The target was RjAa17f, a putative beta-neurotoxin from the scorpion Rhopalurus junceus. Its site comprised tyrosine-bearing strands, a short helical turn containing proline and glycine, and neighbouring loops with aromatic and charged side chains.

Target sequence: KEGYPMGRNGCKIPCAINDNICKTECQAKWKQSDGYCYSPGMSCYCTNLPEDAEVWDFSNIKCRG

Starting antibody Fv: VH: QITLKESGPTLVKPTQTLTLTCTFSGFSMTTIDVMVSWIRQPPGKALEWLASIWWNDNKYNNPSLKSRLTVTKDTSKNQVVLTMTNMDPVDTATYYCARSQVGNIPSLAFDVWGQGTLVTVSS VL: DIQMTQSPSSLSTSVGDRVTITCRASQGIRKYLAWYQQKPGKAPKLLIYAASSLQSGVASRFSGSGSGTDFTFTISSLQPEDVATYFCQQDLGYPFTFGQGTKLEIK

Backbone model:
Amino acid sequence: KEGYPMGRNGCKIPCAINDNICKTECQAKWKQSDGYCYSPGMSCYCTNLPEDAEVWDFSNIKCRG
Amino acid sequence: QITLKESGPTLVKPTQTLTLTCTFSGFSMTTIDVMVSWIRQPPGKALEWLASIWWNDNKYNNPSLKSRLTVTKDTSKNQVVLTMTNMDPVDTATYYCARSQVGNIPSLAFDVWGQGTLVTVSS
Amino acid sequence: DIQMTQSPSSLSTSVGDRVTITCRASQGIRKYLAWYQQKPGKAPKLLIYAASSLQSGVASRFSGSGSGTDFTFTISSLQPEDVATYFCQQDLGYPFTFGQGTKLEIK
């Protein structure tokens, strides 16, 4: 599974161009995951997630911030 | 149904400033992660991305033209405006506005385009 | 900047034939690639996004594959209405860049 990780406020995690920040954020939530910065959208994106991973969902936006 | 339409002058003299307006319906720039872009196509040539503006007013210009380009929006009027300074005959092209909507999969592919407007730069 | 190179530049083939067009990126772009169809005098139409995802309302004979630097666009059985120019485009980063196009004609 892949998806945008959420911060504590339910929002996507911002990034600039440094993939390592996003990799760290993904692995903090899911040990076996990977991550990178989707630079045009300025948001972290995680890959290799468990199927039950809760990720940001455009159809049900929980972002408070 | 989502539509976009370009409007503005079709003939511009060299050195003049071009102003094009994209008017759209069926979506609003209050929608999170929507982006409207300007793309041009010289006759018989490849498409060239010019500029983009996001729902949150973040703006990006093609570096090869960045000092010449200004993109703005009026969310209440459903309009995006491109201004391009110091026009030259090589800028003769069809100018399009187009929409991208980021969903759950990262993609900024242009899913809806305006019909385009041909702008000719000539004495 | 990421350069997109298409092959071939033009192609002439018969109705019912399988059509293959390739696109190469000058650096890795993961799956951030789109394919467009453009008919004369018309705006481009999005067919494929994220390398292999079919846009809503697009016929299933169109498909895309690839990742990294090498991408393929396929029409499984060419129809008369498929005469057009086809472009690839990367959306990994600014500036967004397009291939030079492949003009498809019917013999």
């Amino acid at each position: 599974k892949e998806g945008y990780p959420m911060g504590r406020n339910g929002c996507k995690i911002p990034c600039a161009i440094n993939d390592n920040i996003c990799k760290t954020e993904c692995q903090a939530k899911w040990k076996q995951s990977d991550g990178y910065c989707y630079s045009p959208g300025m948001s972290c994106y995680c890959t290799n997630l468990p199927e039950d991973a809760e990720v940001w969902d455009f159809s049900n936006i929980k972002c408070r911030g | 149904q989502i539509t976009l339409k370009e409007s503005g002058p079709t003939l511009v003299k060299p050195t003049q400033t071009l102003t094009l307006t994209c008017t759209f319906s069926g979506f609003s720039m209050t929608t999170i992660d929507v982006m409207v872009s300007w793309i041009r196509q010289p006759p018989g040539k490849a498409l060239e991305w010019l500029a983009s503006i996001w729902w949150n007013d973040n703006k990006y210009n093609n570096p090869s033209l960045k000092s010449r380009l200004t993109v703005t929006k009026d969310t209440s009027k459903n309009q995006v405006v491109l201004t391009m300074t110091n026009m030259d005959p090589v800028d003769t092209a069809t100018y399009y506005c187009a929409r991208s909507q980021v969903g759950n999969i990262p993609s900024l592919a242009f899913d809806v385009w305006g019909q385009g407007t041909l702008v000719t730069v000539s004495s | 900047d990421i350069q997109m190179t298409q092959s071939p530049s033009s192609l002439s083939t018969s109705v019912g034939d399988r059509v293959t067009i390739t696109c190469r990126a000058s650096q890795g772009i993961r799956k951030y690639l789109a394919w467009y169809q453009q008919k004369p005098g018309k705006a481009p139409k999005l067919l494929i996004y994220a390398a292999s995802s079919l846009q809503s309302g697009v016929a299933s004979r169109f498909s895309g594959s690839g990742s990294g630097t090498d991408f393929t666009f396929t029409i499984s059985s060419l129809q008369p209405e498929d005469v057009a120019t086809y472009f690839c485009q990367q959306d990994l980063g600014y500036p967004f860049t397009f291939g030079q196009g492949t003009k498809l004609e019917i013999k």

All structures and binding outcomes described here were computed, not measured. Binder residues carry H: or L: for the heavy or light chain, numbered sequentially along each, and target residues have no prefix. Each variant was built on the incumbent, the best design up to that point.

The first variant paired L:R30→K in CDR-L1 with L:Y94→F in CDR-L3, and was predicted to hold the target far more weakly. L:R30 had rested against Y36, while L:Y94 had covered P40 and hydrogen-bonded to its backbone. Phenylalanine lacks the hydroxyl for that bond, but no reliable pose emerged, and neither replacement could be blamed alone.

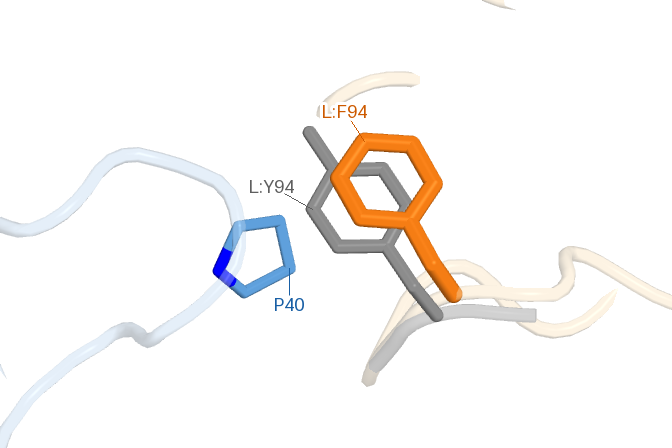
L:Y94→F beside P40, with the old side chain in gray, the new in orange and the target in blue. The close-ups each come from a single predicted structure, whose polar contacts are dashed; the text counts only contacts that most of the models share.

The computed verdict on H:S107→M in CDR-H3 with L:L92→I in CDR-L3 was essentially unchanged binding. Methionine only grazed Y38, as serine had, and isoleucine brushed S39 and P40 where leucine had brushed Y38 and P40. Both positions appeared peripheral, and neither replacement was kept.

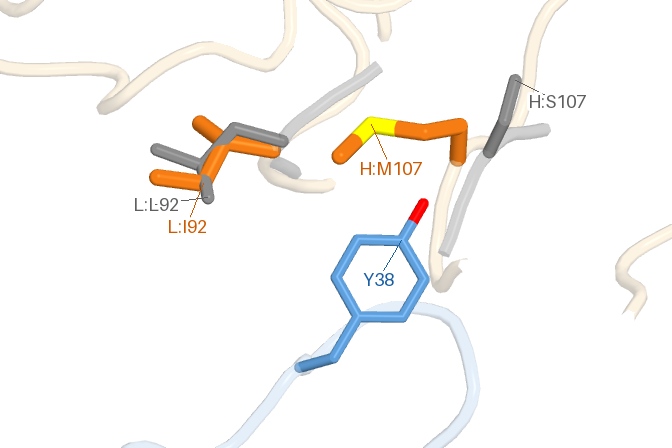
L:L92→I and H:S107→M, shown with Y38.

Under H:P106→A, L:L92→G and L:Y94→R, the modelled interface became far weaker. H:P106 had nestled among Y4, Y38 and Y45, L:Y94 had engaged P40, and L:L92 had been marginal. The variant could not be placed with confidence, though removing the proline and tyrosine rings plausibly cost important packing.

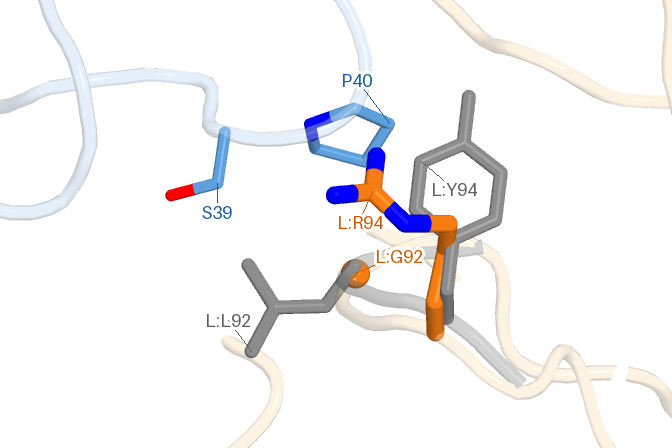
L:Y94→R and L:L92→G near S39 and P40, with the variant overlaid on the incumbent's pose.

The variant carrying H:G103→D and H:I105→V, both in CDR-H3, was predicted to bind about as tightly as the incumbent. Aspartate leaned on F58, where glycine had only skirted Y4, W56 and F58, and valine stayed at the fringe of Y4. The added packing brought no evident benefit, so the incumbent stayed.

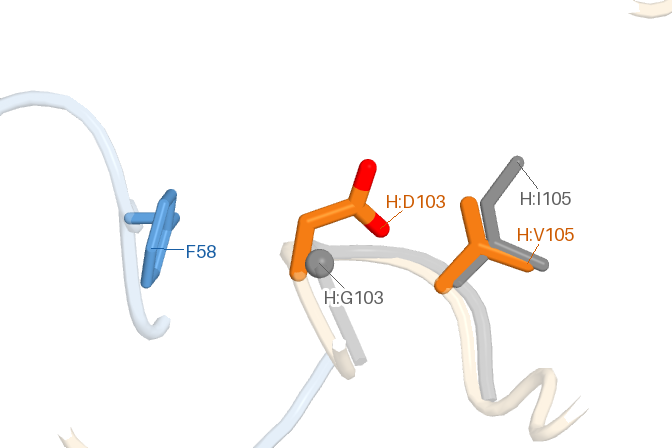
H:G103→D and H:I105→V, shown with F58.

For H:I32→G in CDR-H1 with H:N104→S in CDR-H3, the prediction was, in short, worse binding. H:N104 had hydrogen-bonded to D57 and the F58 backbone, and H:I32 had lightly touched F58 and I61. Neither smaller residue kept a steady contact, and the pose shifted, suggesting that this target loop helped position the antibody.

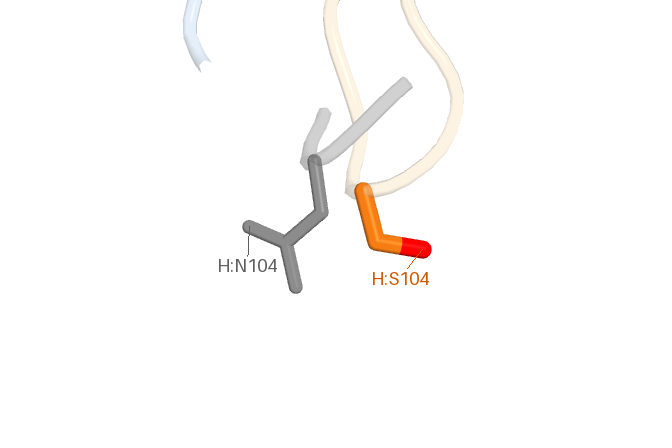
H:N104→S, with the old binder overlaid on the new pose.

With H:Q101→L and H:N104→Y, the target was expected to be held more weakly. H:Q101 had lain against F58, adjoining the hydrogen bonds from H:N104. Exchanging these amides for more hydrophobic groups may have spoiled the fit, but there was no dependable pose to confirm it.

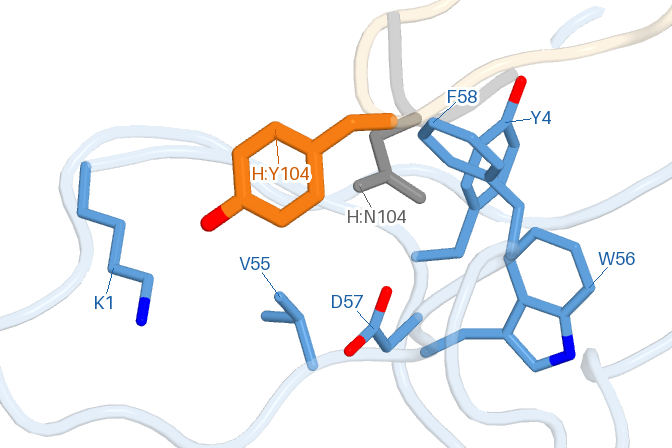
H:N104→Y among target residues including Y4, W56, D57 and F58.

The verdict on L:R30→M with L:Y94→N was greatly reduced predicted binding. Methionine removed the charge beside Y36, and asparagine removed the ring that had covered P40. Either could have mattered, and the model settled on no trustworthy arrangement.

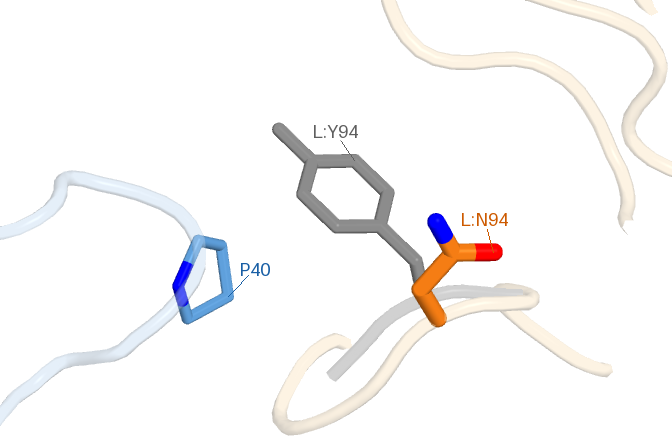
L:Y94→N beside P40, with the variant overlaid on the incumbent's pose.

Under H:W54→H in CDR-H2 and L:R30→M, the computed interface became far weaker. Tryptophan had spread across P40 and G41, a surface that the smaller, more polar histidine would probably cover less well. The new contacts could not be established, and the accompanying change beside Y36 prevented assigning the loss to histidine.

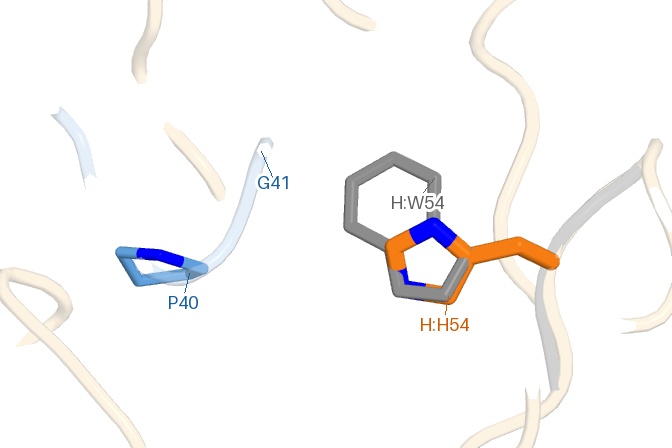
H:W54→H beside P40 and G41, with the variant overlaid on the incumbent's pose.

The variant with H:I32→M and L:R30→K was predicted to bind far less tightly than the incumbent, and again lacked a reliable pose. H:I32 had merely grazed F58 and I61, whereas L:R30 had packed against Y36. Every variant with lysine or methionine at L:30 had fared badly, hinting that these flexible chains suited Y36 poorly, although neither was tested alone.

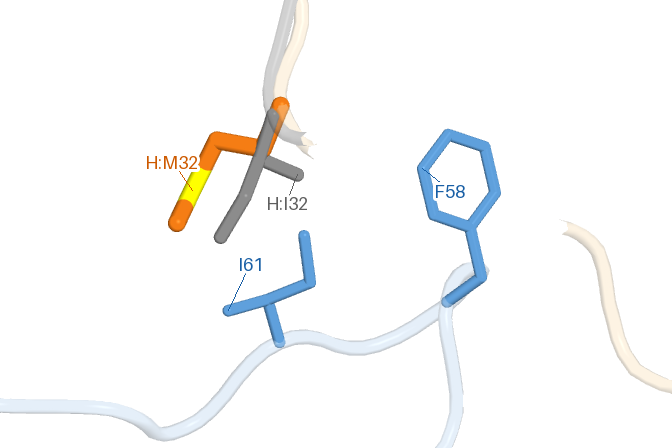
H:I32→M near F58 and I61, with the variant overlaid on the incumbent's pose.

For H:I105→E with H:S107→K, the forecast was little or no change. Glutamate remained at the edge of Y4 and Y45, and lysine at the edge of Y38, so the new charges probably escaped burial. Elsewhere H:I32 settled against I61 without apparent advantage. The starting design remained the incumbent.

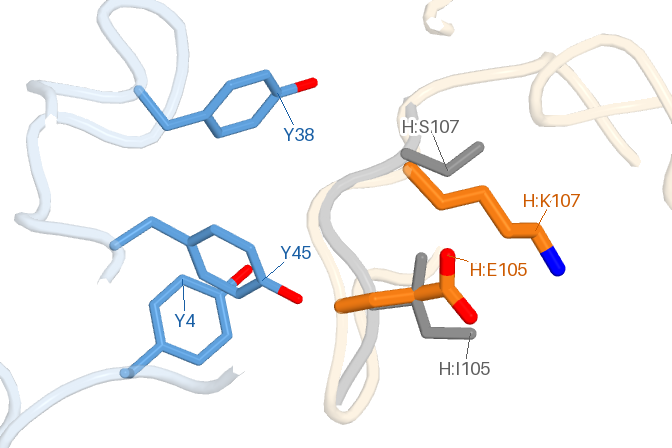
H:I105→E and H:S107→K, shown with Y4, Y38 and Y45.

With L:R30→I and L:Y32→H in CDR-L1, the target was predicted to be held more tightly. Isoleucine still met Y36, and histidine preserved tyrosine's hydrogen bond to Y36 and its packing against Y36 and Y38. The backbone of H:L108 also gained a hydrogen bond to Y38. The smaller side chains may have allowed closer seating, though their contributions could not be separated. Both were carried forward.

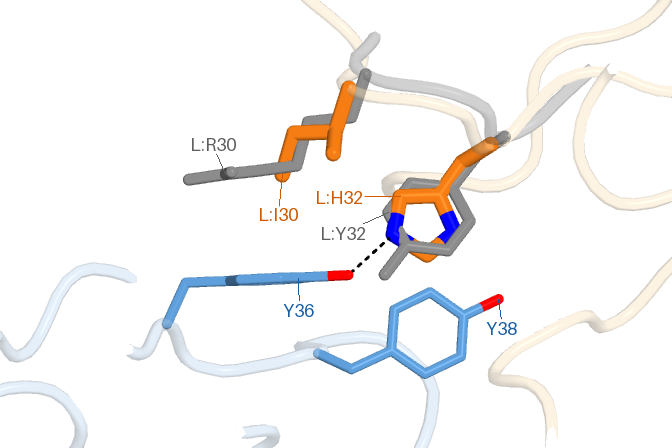
L:Y32→H and L:R30→I beside Y36 and Y38.

The modelled verdict on H:I32→V with H:N104→D was sharply reduced binding. In this incumbent H:I32 packed against F58, a contact valine lost. Aspartate kept the bond to the F58 backbone but replaced the hydrogen bond to D57 with a close approach of negative charges. Repulsion was a likely contributor, alongside the lost packing.

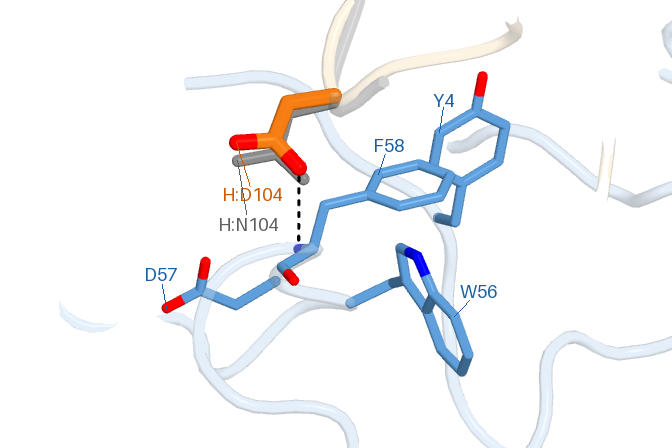
H:N104→D, shown with Y4, W56, D57 and F58.

Under L:I30→R and L:L92→D, the predicted interface became stronger. The restored arginine lay against Y36 and now formed a salt bridge with D19, which it had not done in the starting design. L:D92 only skimmed S39 and P40, while H:W54 lost its packing with P40. The salt bridge offered a plausible explanation, but an indirect effect of the aspartate remained possible. This variant became the incumbent, retaining L:H32.

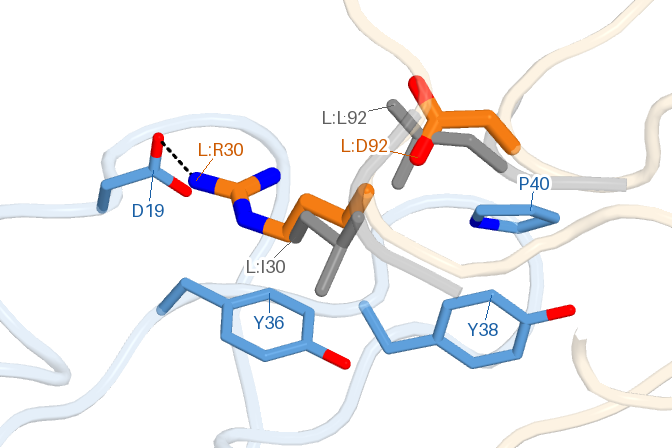
L:I30→R and L:L92→D, shown with D19, Y36, Y38 and P40.

The variant combining H:W54→M and H:N104→Y was computed to bind far less tightly than the incumbent. Methionine gave up tryptophan's contact with G41 and scarcely reached P40. Tyrosine still hydrogen-bonded to D57 and lay against D57 and F58, but the bond to the F58 backbone disappeared, as did the packing of H:Q101 there. Its bulk apparently did not make up for these losses.

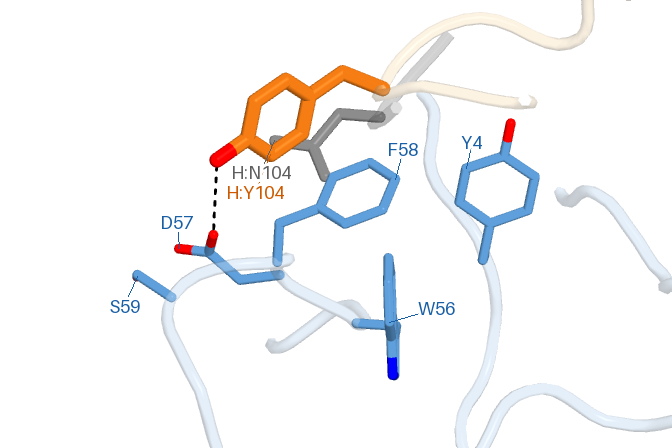
H:N104→Y, shown with Y4, W56, D57, F58 and S59.

For H:Y60→H in CDR-H2 with H:I105→V, the short answer was no expected change. Histidine lost tyrosine's glancing contact with M42, and valine brushed Y4 as isoleucine had. Neither side chain seemed to contribute much, and the incumbent stood.

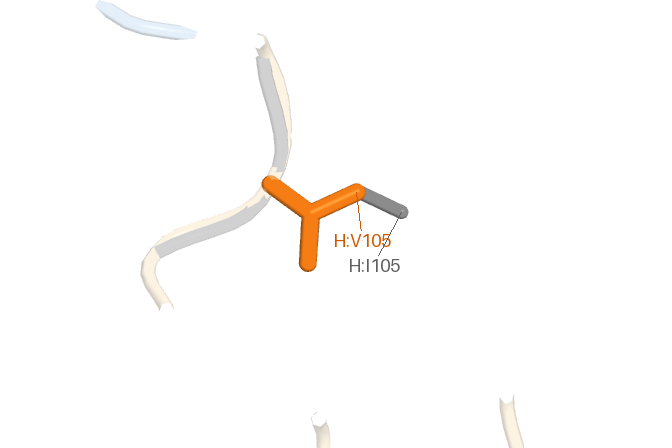
H:I105→V, with no target residue near enough to be drawn.

With H:D33→N, H:V102→E and L:Y94→F, the target was predicted to be held more tightly. Asparagine surrendered the salt bridge from H:D33 to K12, and H:E102 took it over. Where valine had made only faint contacts, glutamate also hydrogen-bonded to Y4 and packed against Y4 and Y38. Y4 further gained a hydrogen bond from the H:I105 backbone and packing from H:P106. L:F94 still covered P40, to which the incumbent's tyrosine no longer hydrogen-bonded. The network around Y4 probably explained the gain, although no replacement was isolated. All three were kept.

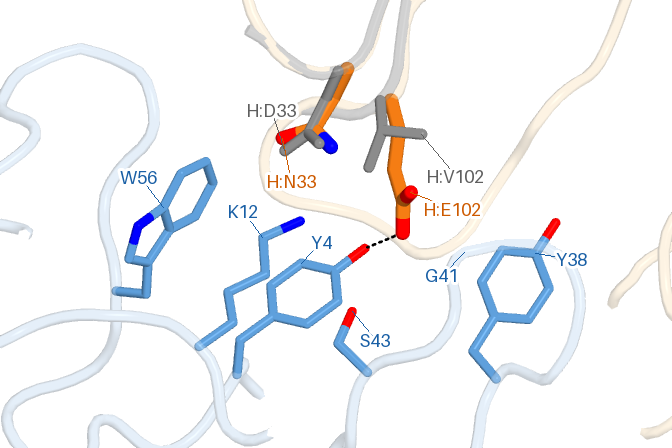
H:V102→E and H:D33→N among target residues including Y4, K12, Y38 and W56.

That variant was the best overall, with far better predicted binding than the start and a confidently modelled interface. It differed from the start by H:D33→N, H:V102→E, L:Y32→H, L:L92→D and L:Y94→F.

Final sequence: VH: QITLKESGPTLVKPTQTLTLTCTFSGFSMTTINVMVSWIRQPPGKALEWLASIWWNDNKYNNPSLKSRLTVTKDTSKNQVVLTMTNMDPVDTATYYCARSQEGNIPSLAFDVWGQGTLVTVSS VL: DIQMTQSPSSLSTSVGDRVTITCRASQGIRKHLAWYQQKPGKAPKLLIYAASSLQSGVASRFSGSGSGTDFTFTISSLQPEDVATYFCQQDDGFPFTFGQGTKLEIK

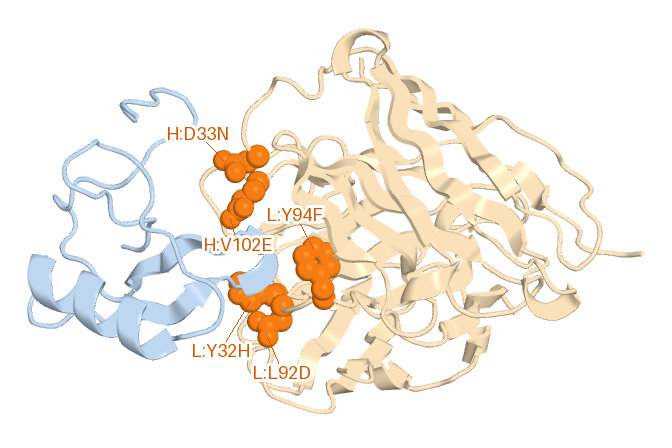
The final complex, with the target in pale blue, the binder in pale orange and side chains differing from the start as orange spheres.

The predictions favored a CDR-H3 that combined aromatic coverage with well-placed polar groups. Glutamate at H:102 reached K12 and Y4, proline at H:106 fitted among Y4, Y38 and Y45, and leucine at H:108 met Y38 and P40. A compact, neutral amide at H:104 bonded to D57 and the F58 backbone, while H:I32 and H:Q101 flanked F58. The turn at P40 and G41 was covered by aromatic rings at H:54, L:94 and L:96, with the L:94 hydroxyl dispensable in the final setting. Along the strand, the favored design used histidine at L:32 against Y36 and Y38, L:D91 bonded to Y38, and arginine at L:30 reaching Y36 and D19, though isoleucine there also appeared in an improved variant.

The predictions disfavored variants with serine, tyrosine or aspartate at H:104, smaller residues at H:32, H:54 or H:106, non-aromatic residues at L:94, and lysine or methionine at L:30. These cautions all rested on combined replacements. The changes tried at H:60, H:103, H:105 and H:107 made little predicted difference.